Side-chain swaps in a minibinder against a PTS EIIA domain

A histidine on a β-strand, with a second histidine on a nearby loop, marks this site on a PTS EIIA type-1 domain-containing protein from Bacillota. Facing it is a helical minibinder of 77 residues. All structures and binding outcomes here are computed predictions, not measurements.

Target sequence: MPAEKTFFNSPFTGELHPITEVPDEAFASKVTGDGFFVYPTDHIVYAPADGSVTFVFDTRHAIGMITDSGTEYLLHIGIDTVKLNGNGFRVLVRDGQKVKKGDTLMEFDSTLIKQHAPSDACLCIFTSLQNGQEIHLATSGIVNAMDPAVWF

Starting binder: SKIEKIYEKMKKKMEELGKREKITKKDLIDVYKNYQEEVAKKVDKDDPDEVLDATFAIAKSLELLETIYAEYKERQQ

Predicted complex (target, then binder):
Amino acid sequence: MPAEKTFFNSPFTGELHPITEVPDEAFASKVTGDGFFVYPTDHIVYAPADGSVTFVFDTRHAIGMITDSGTEYLLHIGIDTVKLNGNGFRVLVRDGQKVKKGDTLMEFDSTLIKQHAPSDACLCIFTSLQNGQEIHLATSGIVNAMDPAVWF
Amino acid sequence: SKIEKIYEKMKKKMEELGKREKITKKDLIDVYKNYQEEVAKKVDKDDPDEVLDATFAIAKSLELLETIYAEYKERQQ
């Protein structure tokens, strides 16, 4: 039997990149986990799978998530965007909320982020404690939200 | 709890770094990585409540790192 791949969909629409290319050395070195990022062409973040919100950062720029299958991931909008202190972010979900694939999780103001932060890169970081899984891009170029972004 | 005690030690260390006149983001990342390692050693991977607590604590430590470094950068202007 051939090895099965598990595909994970993009929460974002835009240019898909491996996490190693993100303009932040902490994220790019995978200290927080392997993942991908998107330079967004849209301002909406969607739930890529059925699951739950585990926490929303007080500064609204990041959301922790878990899928129904147990994949833990962090959605982090922009680089150094903690300093915006919630300005430019509208989170539509709360801690513990169940979500379905395609639900809107948050909206962000990419223009404001670009004006006040070094990048509007939207990151999806896999924060699971399991070792040995490597993330592979499912496609190159433009990805639409809810389309496959990576497999592992 | 054992995870909460480790968190408070890590928080103190990051806060002390954040007060220095010169720090790098790597200084804070090193504390964060050490915290991840300490949590991994203490968590009972067969206890789902402990795994969830550890996951939440590690995410909170990233939020703290980002906050401290942003405050440092603001003071340098």
């Amino acid at each position: 039997m051939p090895a099965e791949k598990t595909f994970f969909n993009s929460p974002f629409t835009g240019e898909l990149h491996p996490i190693t290319e993100v303009p932040d050395e902490a994220f790019a070195s995978k200290v927080t986990g392997d993942g991908f990022f998107v330079y967004p062409t849209d301002h909406i973040v969607y739930a890529p799978a059925d699951g739950s919100v585990t926490f929303v950062f007080d500064t609204r720029h990041a959301i922790g998530m878990i899928t129904d299958s147990g994949t833990e991931y962090l959605l982090h909008i922009g680089i150094d965007t903690v300093k915006l202190n919630g300005n430019g972010f509208r989170v539509l979900v709360r801690d513990g909320q169940k979500v379905k694939k395609g639900d809107t999780l948050m909206e962000f103001d990419s223009t404001l982020i670009k004006q006040h932060a070094p990048s509007d890169a939207c990151l999806c970081i896999f924060t699971s404690l399991q070792n040995g899984q490597e993330i592979h891009l499912a496609t190159s170029g433009i990805v639409n939200a809810m389309d496959p972004a990576v497999w592992f | 709890s054992k995870i909460e005690k480790i968190y408070e030690k890590m928080k103190k260390k990051m806060e002390e770094l954040g007060k220095r006149e010169k720090i790098t983001k790597k200084d804070l990342i090193d504390v964060y990585k050490n915290y991840q390692e300490e949590v991994a050693k203490k968590v009972d991977k067969d206890d789902p409540d402990e795994v969830l607590d550890a996951t939440f604590a590690i995410a909170k430590s990233l939020e703290l790192l980002e906050t401290i470094y942003a405050e440092y950068k603001e003071r340098q202007q």

Each trial makes one or two swaps in the template, the best binder so far, and is judged against it.

Trial 1. In the T55R and A59L variant, the binder's predicted hold on the target is much stronger. R55 replaces a hydrogen bond to target E72 with a salt bridge and reaches target I66. Where alanine meets only target F55, leucine also covers target T54 and G64, plausibly filling space over the strands. The contributions are not separated, and both swaps enter the template.

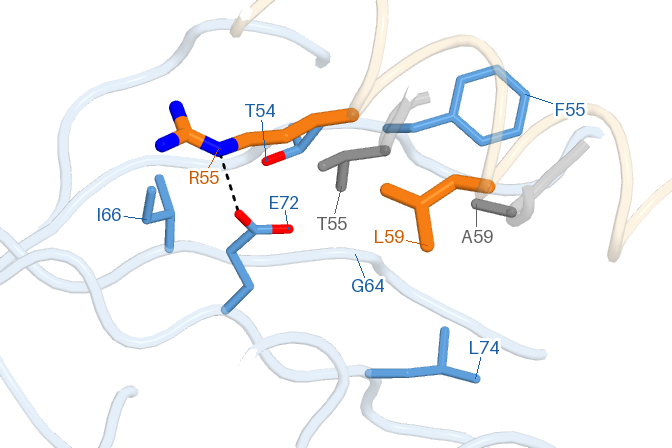
T55R and A59L beside target T54, F55, G64, I66 and E72, with old side chains gray, new ones orange and target residues blue. The close-ups each come from a single predicted structure, whose polar contacts are dashed; a bond that most other predictions lack is treated as absent in the text.

Trial 2. E63S with E66D renders the modelled binder far less potent at binding the target. In the template, E63 lies against target F55 and F57 and hydrogen-bonds to the backbone of target D58, while E66 bonds to target H61 and H76. Shorter side chains may fail to reach, but the variant gives no reliable pose to inspect. The template stands.

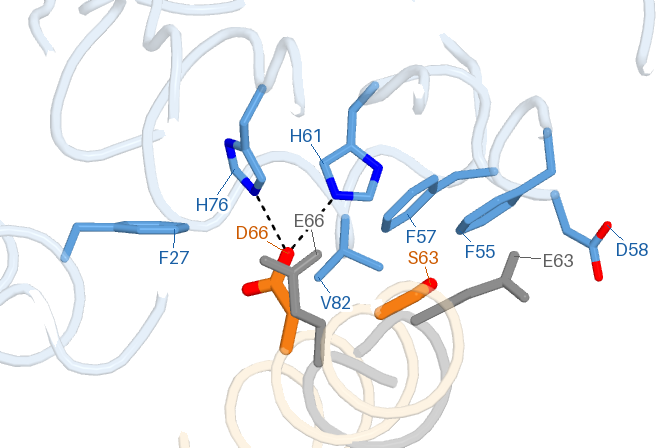
E63S and E66D with target F55, F57, D58, H61 and H76.

Trial 3. Should K26Q and T67K be adopted, the target is expected to be held more tightly. Binder position 26 makes no lasting contact either way. T67 only grazes target V82, whereas K67 forms a salt bridge with target D58, the likelier though unproven source of the gain. Both swaps are carried forward.

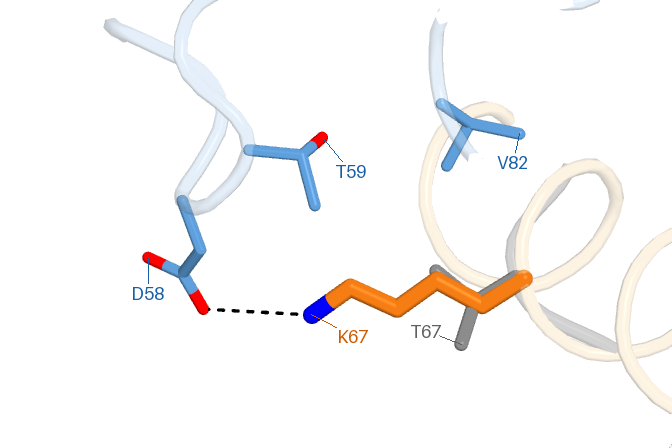
T67K with target D58, T59 and V82.

Trial 4. For the L59F and E63K variant, the computed verdict is a greatly impaired binder. K63 turns a like-charge encounter with target D58 into a salt bridge but gives up the backbone hydrogen bond. Binder F59 leaves target T54 and G64 for target L74 and T127, and the pose shifts. Either the ring's bulk or the lost bond could be responsible, and neither swap is kept.

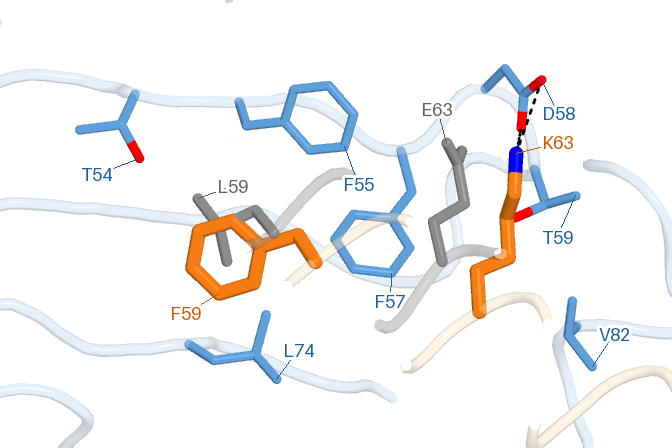
L59F and E63K with target T54, F55, F57, D58 and L74.

Trial 5. With K60R and K67Y, the modelled association seems to deteriorate. Binder position 60 rests on target F55 as before. Y67 leans on target V82 but cannot form the salt bridge to target D58, suggesting that charge serves better here than added surface. The template is unchanged.

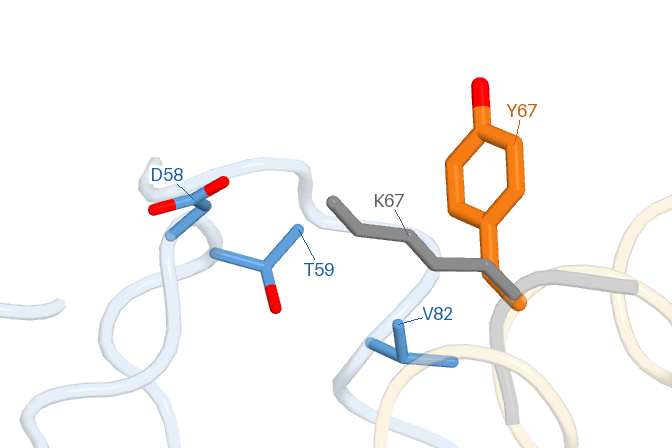
K67Y with target D58, T59 and V82.

Trial 6. Should the binder carry K60V, its predicted affinity will hold roughly steady. Valine touches target F55 just as lysine does, so this contact appears to need neither length nor charge. The template keeps K60.

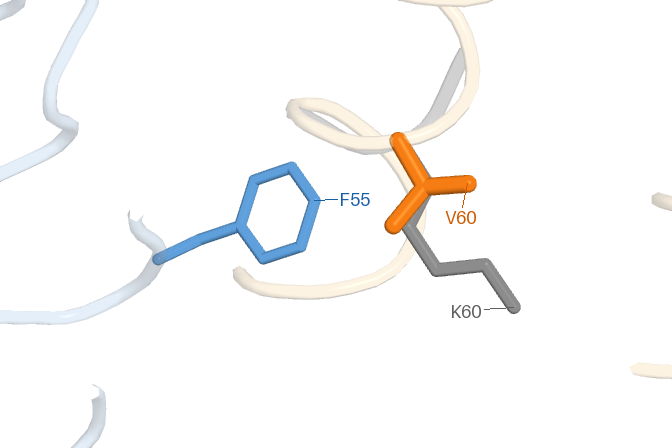
K60V with target F55.

Trial 7. In the I29V and L62V variant, the computed hold on the target is essentially unchanged. V29 still meets target V31, and V62 keeps target F57 while losing target T32. Slightly smaller aliphatic groups seem tolerated, but neither is adopted.

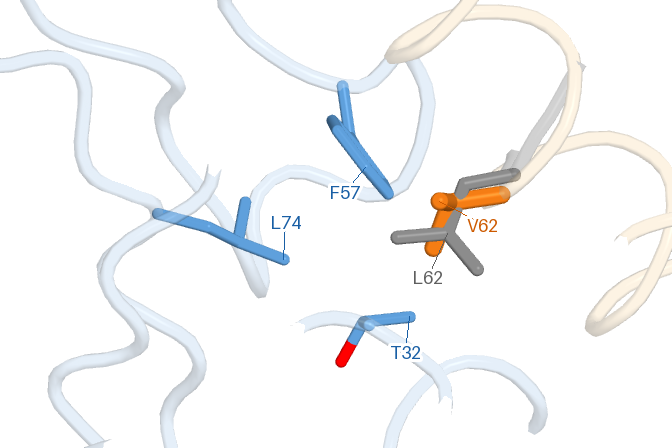
L62V with target T32, F57 and L74.

Trial 8. R55D renders the binder neither more nor less potent in prediction. Aspartate forfeits the salt bridge to target E72 and the contact with target I66, and it sets like charges side by side. The contacts do not explain this tolerance, which argues that the bridge contributes little. R55 stays.

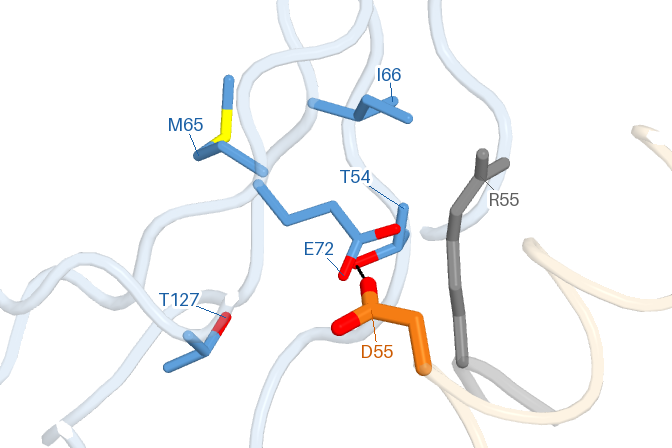
R55D with target T54, I66 and E72.

Trial 9. Should L62R and K67R be adopted, the target is predicted to be held more weakly. R62 gains hydrogen bonds to target T32 and trades target F57 for target L74. R67, though still positive, loses the bridge to target D58 and merely brushes target V82. That loss or a charge among nonpolar neighbors may be the cost. Both swaps are set aside.

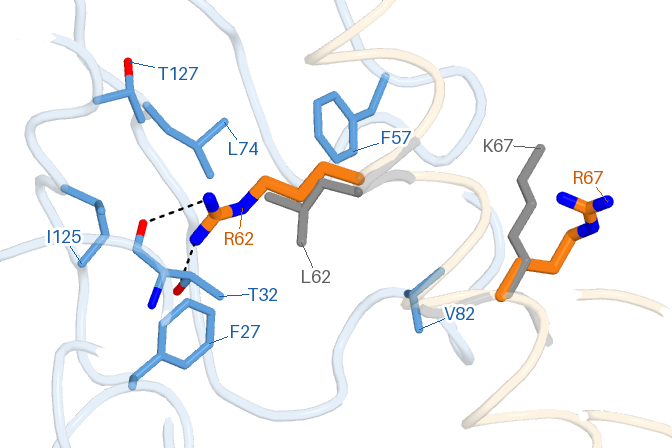
L62R and K67R with target T32, F57, L74 and V82.

Trial 10. For I29R with E66M, the predicted verdict is a severely impaired binder. R29 keeps target V31 and adds hydrogen bonds to target S29. M66 settles against target F27, F57 and H76 without glutamate's bonds to the histidines, and binder K25 loses its bridge to target D24. The new contacts apparently cannot replace the old, and the template stands.

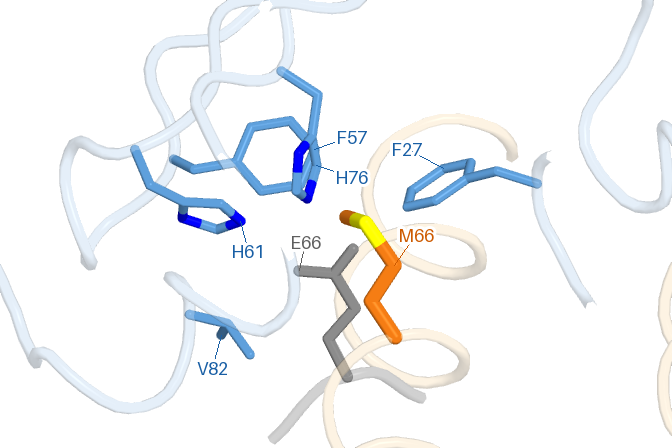
E66M with target F27, F57, H61 and H76.

Trial 11. With F56K, the computed association seems to improve. The binder's phenylalanine lies against target F55, whereas lysine only skims target T54, so direct contacts do not account for the gain. Longer-range attraction to the acidic target is one possibility. K56 joins the template.

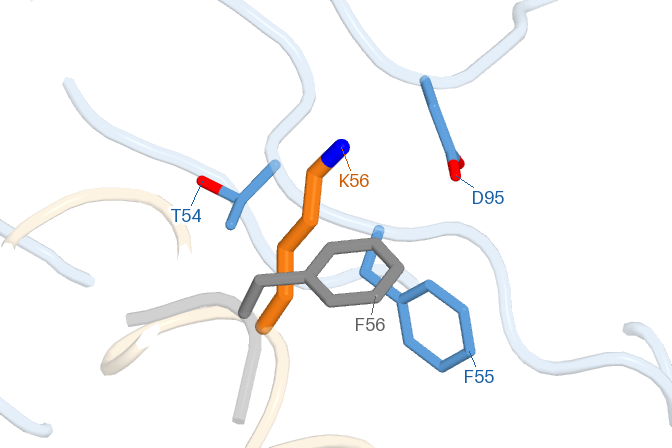
F56K with target T54, F55 and D95.

Trial 12. Should the binder carry E16K and Q36R, its modelled affinity will stay about level. Position 16, on the first helix, has no steady partner. R36 gains a hydrogen bond to the backbone of target V31 as binder K33 loses its own, perhaps an even exchange. Neither swap is retained.

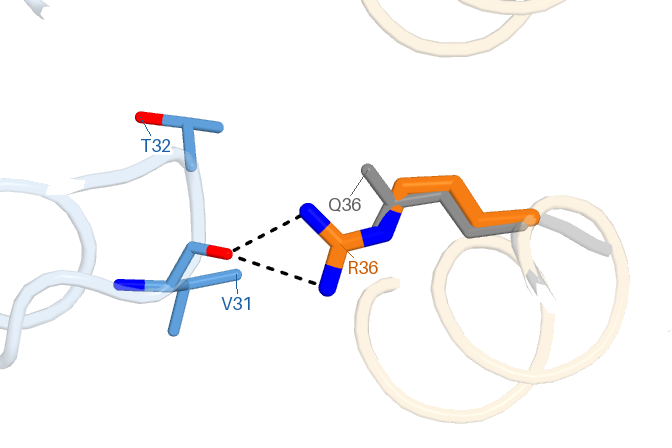
Q36R with target V31 and T32.

Trial 13. In the E8N variant, the predicted hold is about the same. Neither side chain engages the target from this first-helix position, which fits the lack of effect. The template keeps E8.

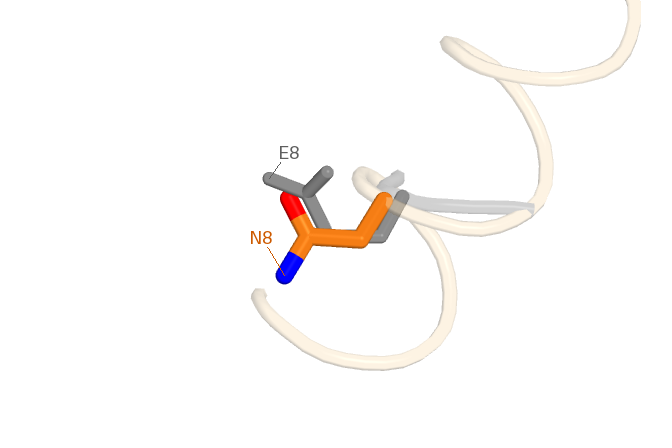
E8N, with no target residue near enough to be drawn.

Trial 14. K60R leaves the binder's computed potency much as it was. Arginine preserves the contact with target F55. Its neutrality alone points to K67Y as the likely liability in trial 5. K60 remains.

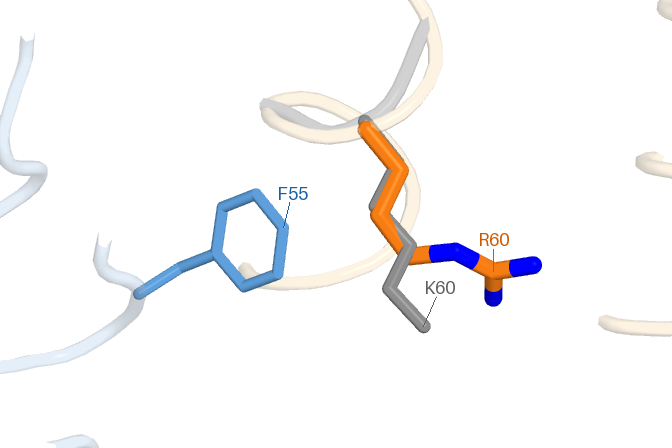
K60R with target F55.

Trial 15. Should I29V and E66D be adopted, the target is expected to be held far more weakly. V29 keeps target V31. D66 still bonds to target H61 and H76 but no longer nestles against the latter, and binder L62 loses target T32. Since I29V is tolerated in trial 7, suspicion falls on the shorter acid, which may reach the histidines only at the expense of fit. The template is retained.

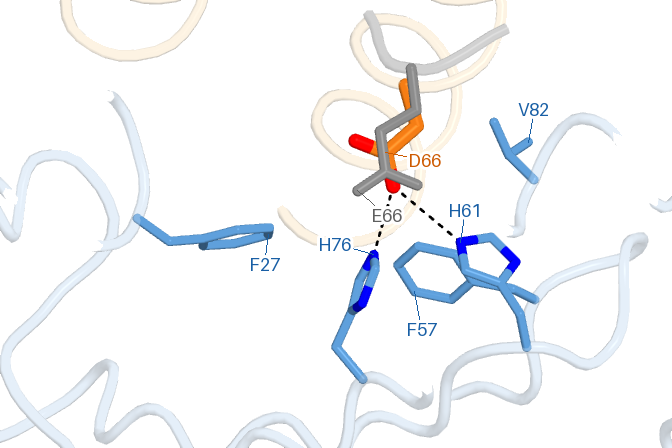
E66D with target H61, H76 and V82.

Trial 16. For Y32Q with K56L, the modelled verdict is a heavily impaired binder. Tyrosine covers target V31 and T32, while glutamine finds no stable contact. L56 meets target T54 but removes a positive charge, and binder L59 and L62 both lose some packing. Either swap could contribute, and neither is kept.

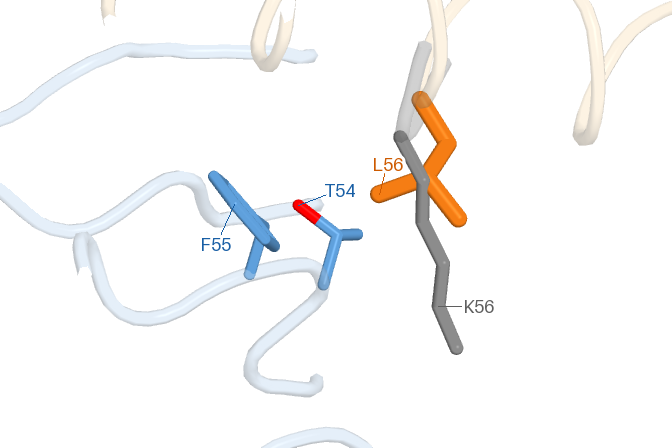
K56L with target T54 and F55.

Trial 17. With L59I and E66L, the predicted association seems to deteriorate sharply. The β-branched I59 keeps target F55 and F57 but misses target T54 and G64. L66 touches target F27 and cannot bond to the histidines, while binder E63 loses its bond to the backbone of target D58. The blame cannot be divided, and the template stands.

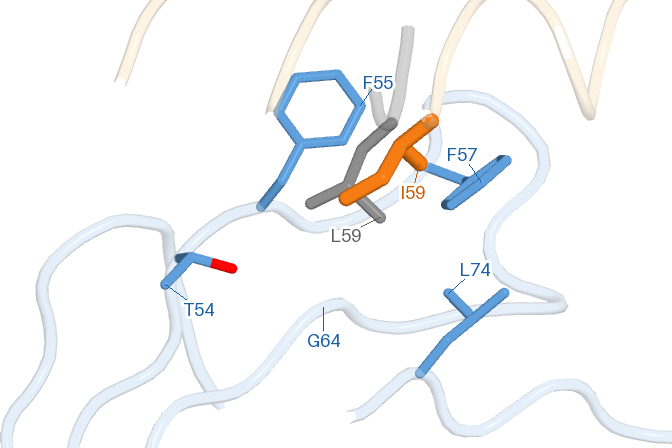
L59I with target T54, F55, F57 and G64.

Trial 18. Should the binder carry K56D, its computed affinity will fall steeply. Like lysine, aspartate scarcely meets the target, yet binder L59 loses target T54 and G64. Repulsion from the acidic target may unsettle the helix, a reading consistent with lysine outranking phenylalanine here. K56 stays.

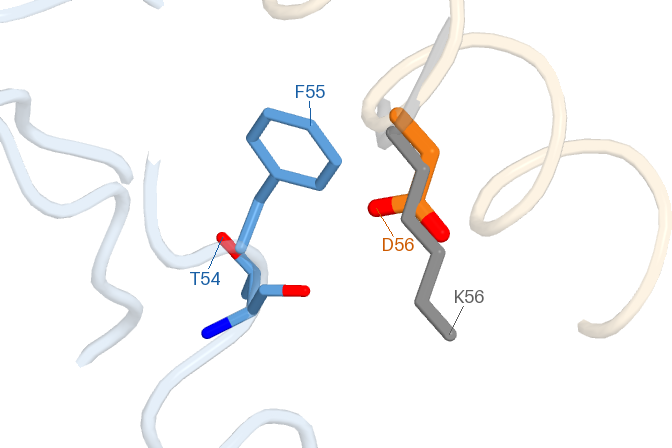
K56D with target T54 and F55.

The best design overall is the template from trial 11. It carries K26Q, T55R, F56K, A59L and T67K, ranks far above the start in predicted binding, and has a confidently modelled interface.

Final binder: SKIEKIYEKMKKKMEELGKREKITKQDLIDVYKNYQEEVAKKVDKDDPDEVLDARKAILKSLELLEKIYAEYKERQQ

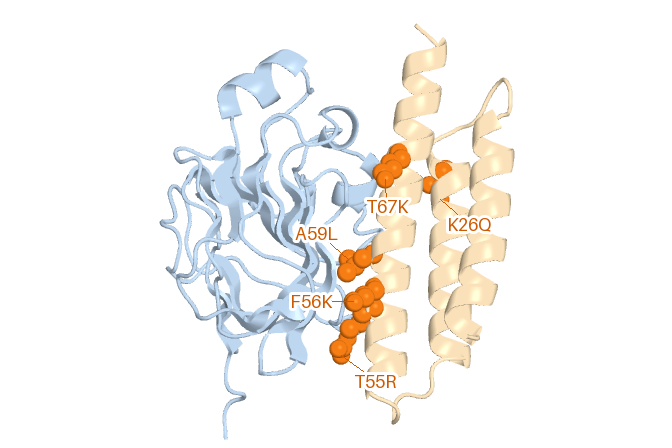
The final complex, with the target pale blue, the binder pale orange and side chains that differ from the start as orange spheres.

The predictions favor a binder whose third helix carries most of the interface. Glutamate at 66 spans target H61 and H76, and leucine at 59 covers target T54, F55, F57 and G64. Glutamate at 63 bonds to the backbone of target D58 and T59, while lysine at 67 pairs with the charge of target D58. On the second helix, tyrosine at 32 lies over target V31 and T32. These preferences come from paired swaps and are therefore inferences, whereas the preference for lysine at 56 rests on single swaps.

Binder positions 8, 55 and 60 tolerate the replacements tried alone, and 29 and 62 together accept valine. The predictions argue directly against aspartate at 56. Less directly, they disfavor a shorter or nonpolar residue at 66, an aromatic or β-branched one at 59, and the loss of binder Y32, E63 or K67.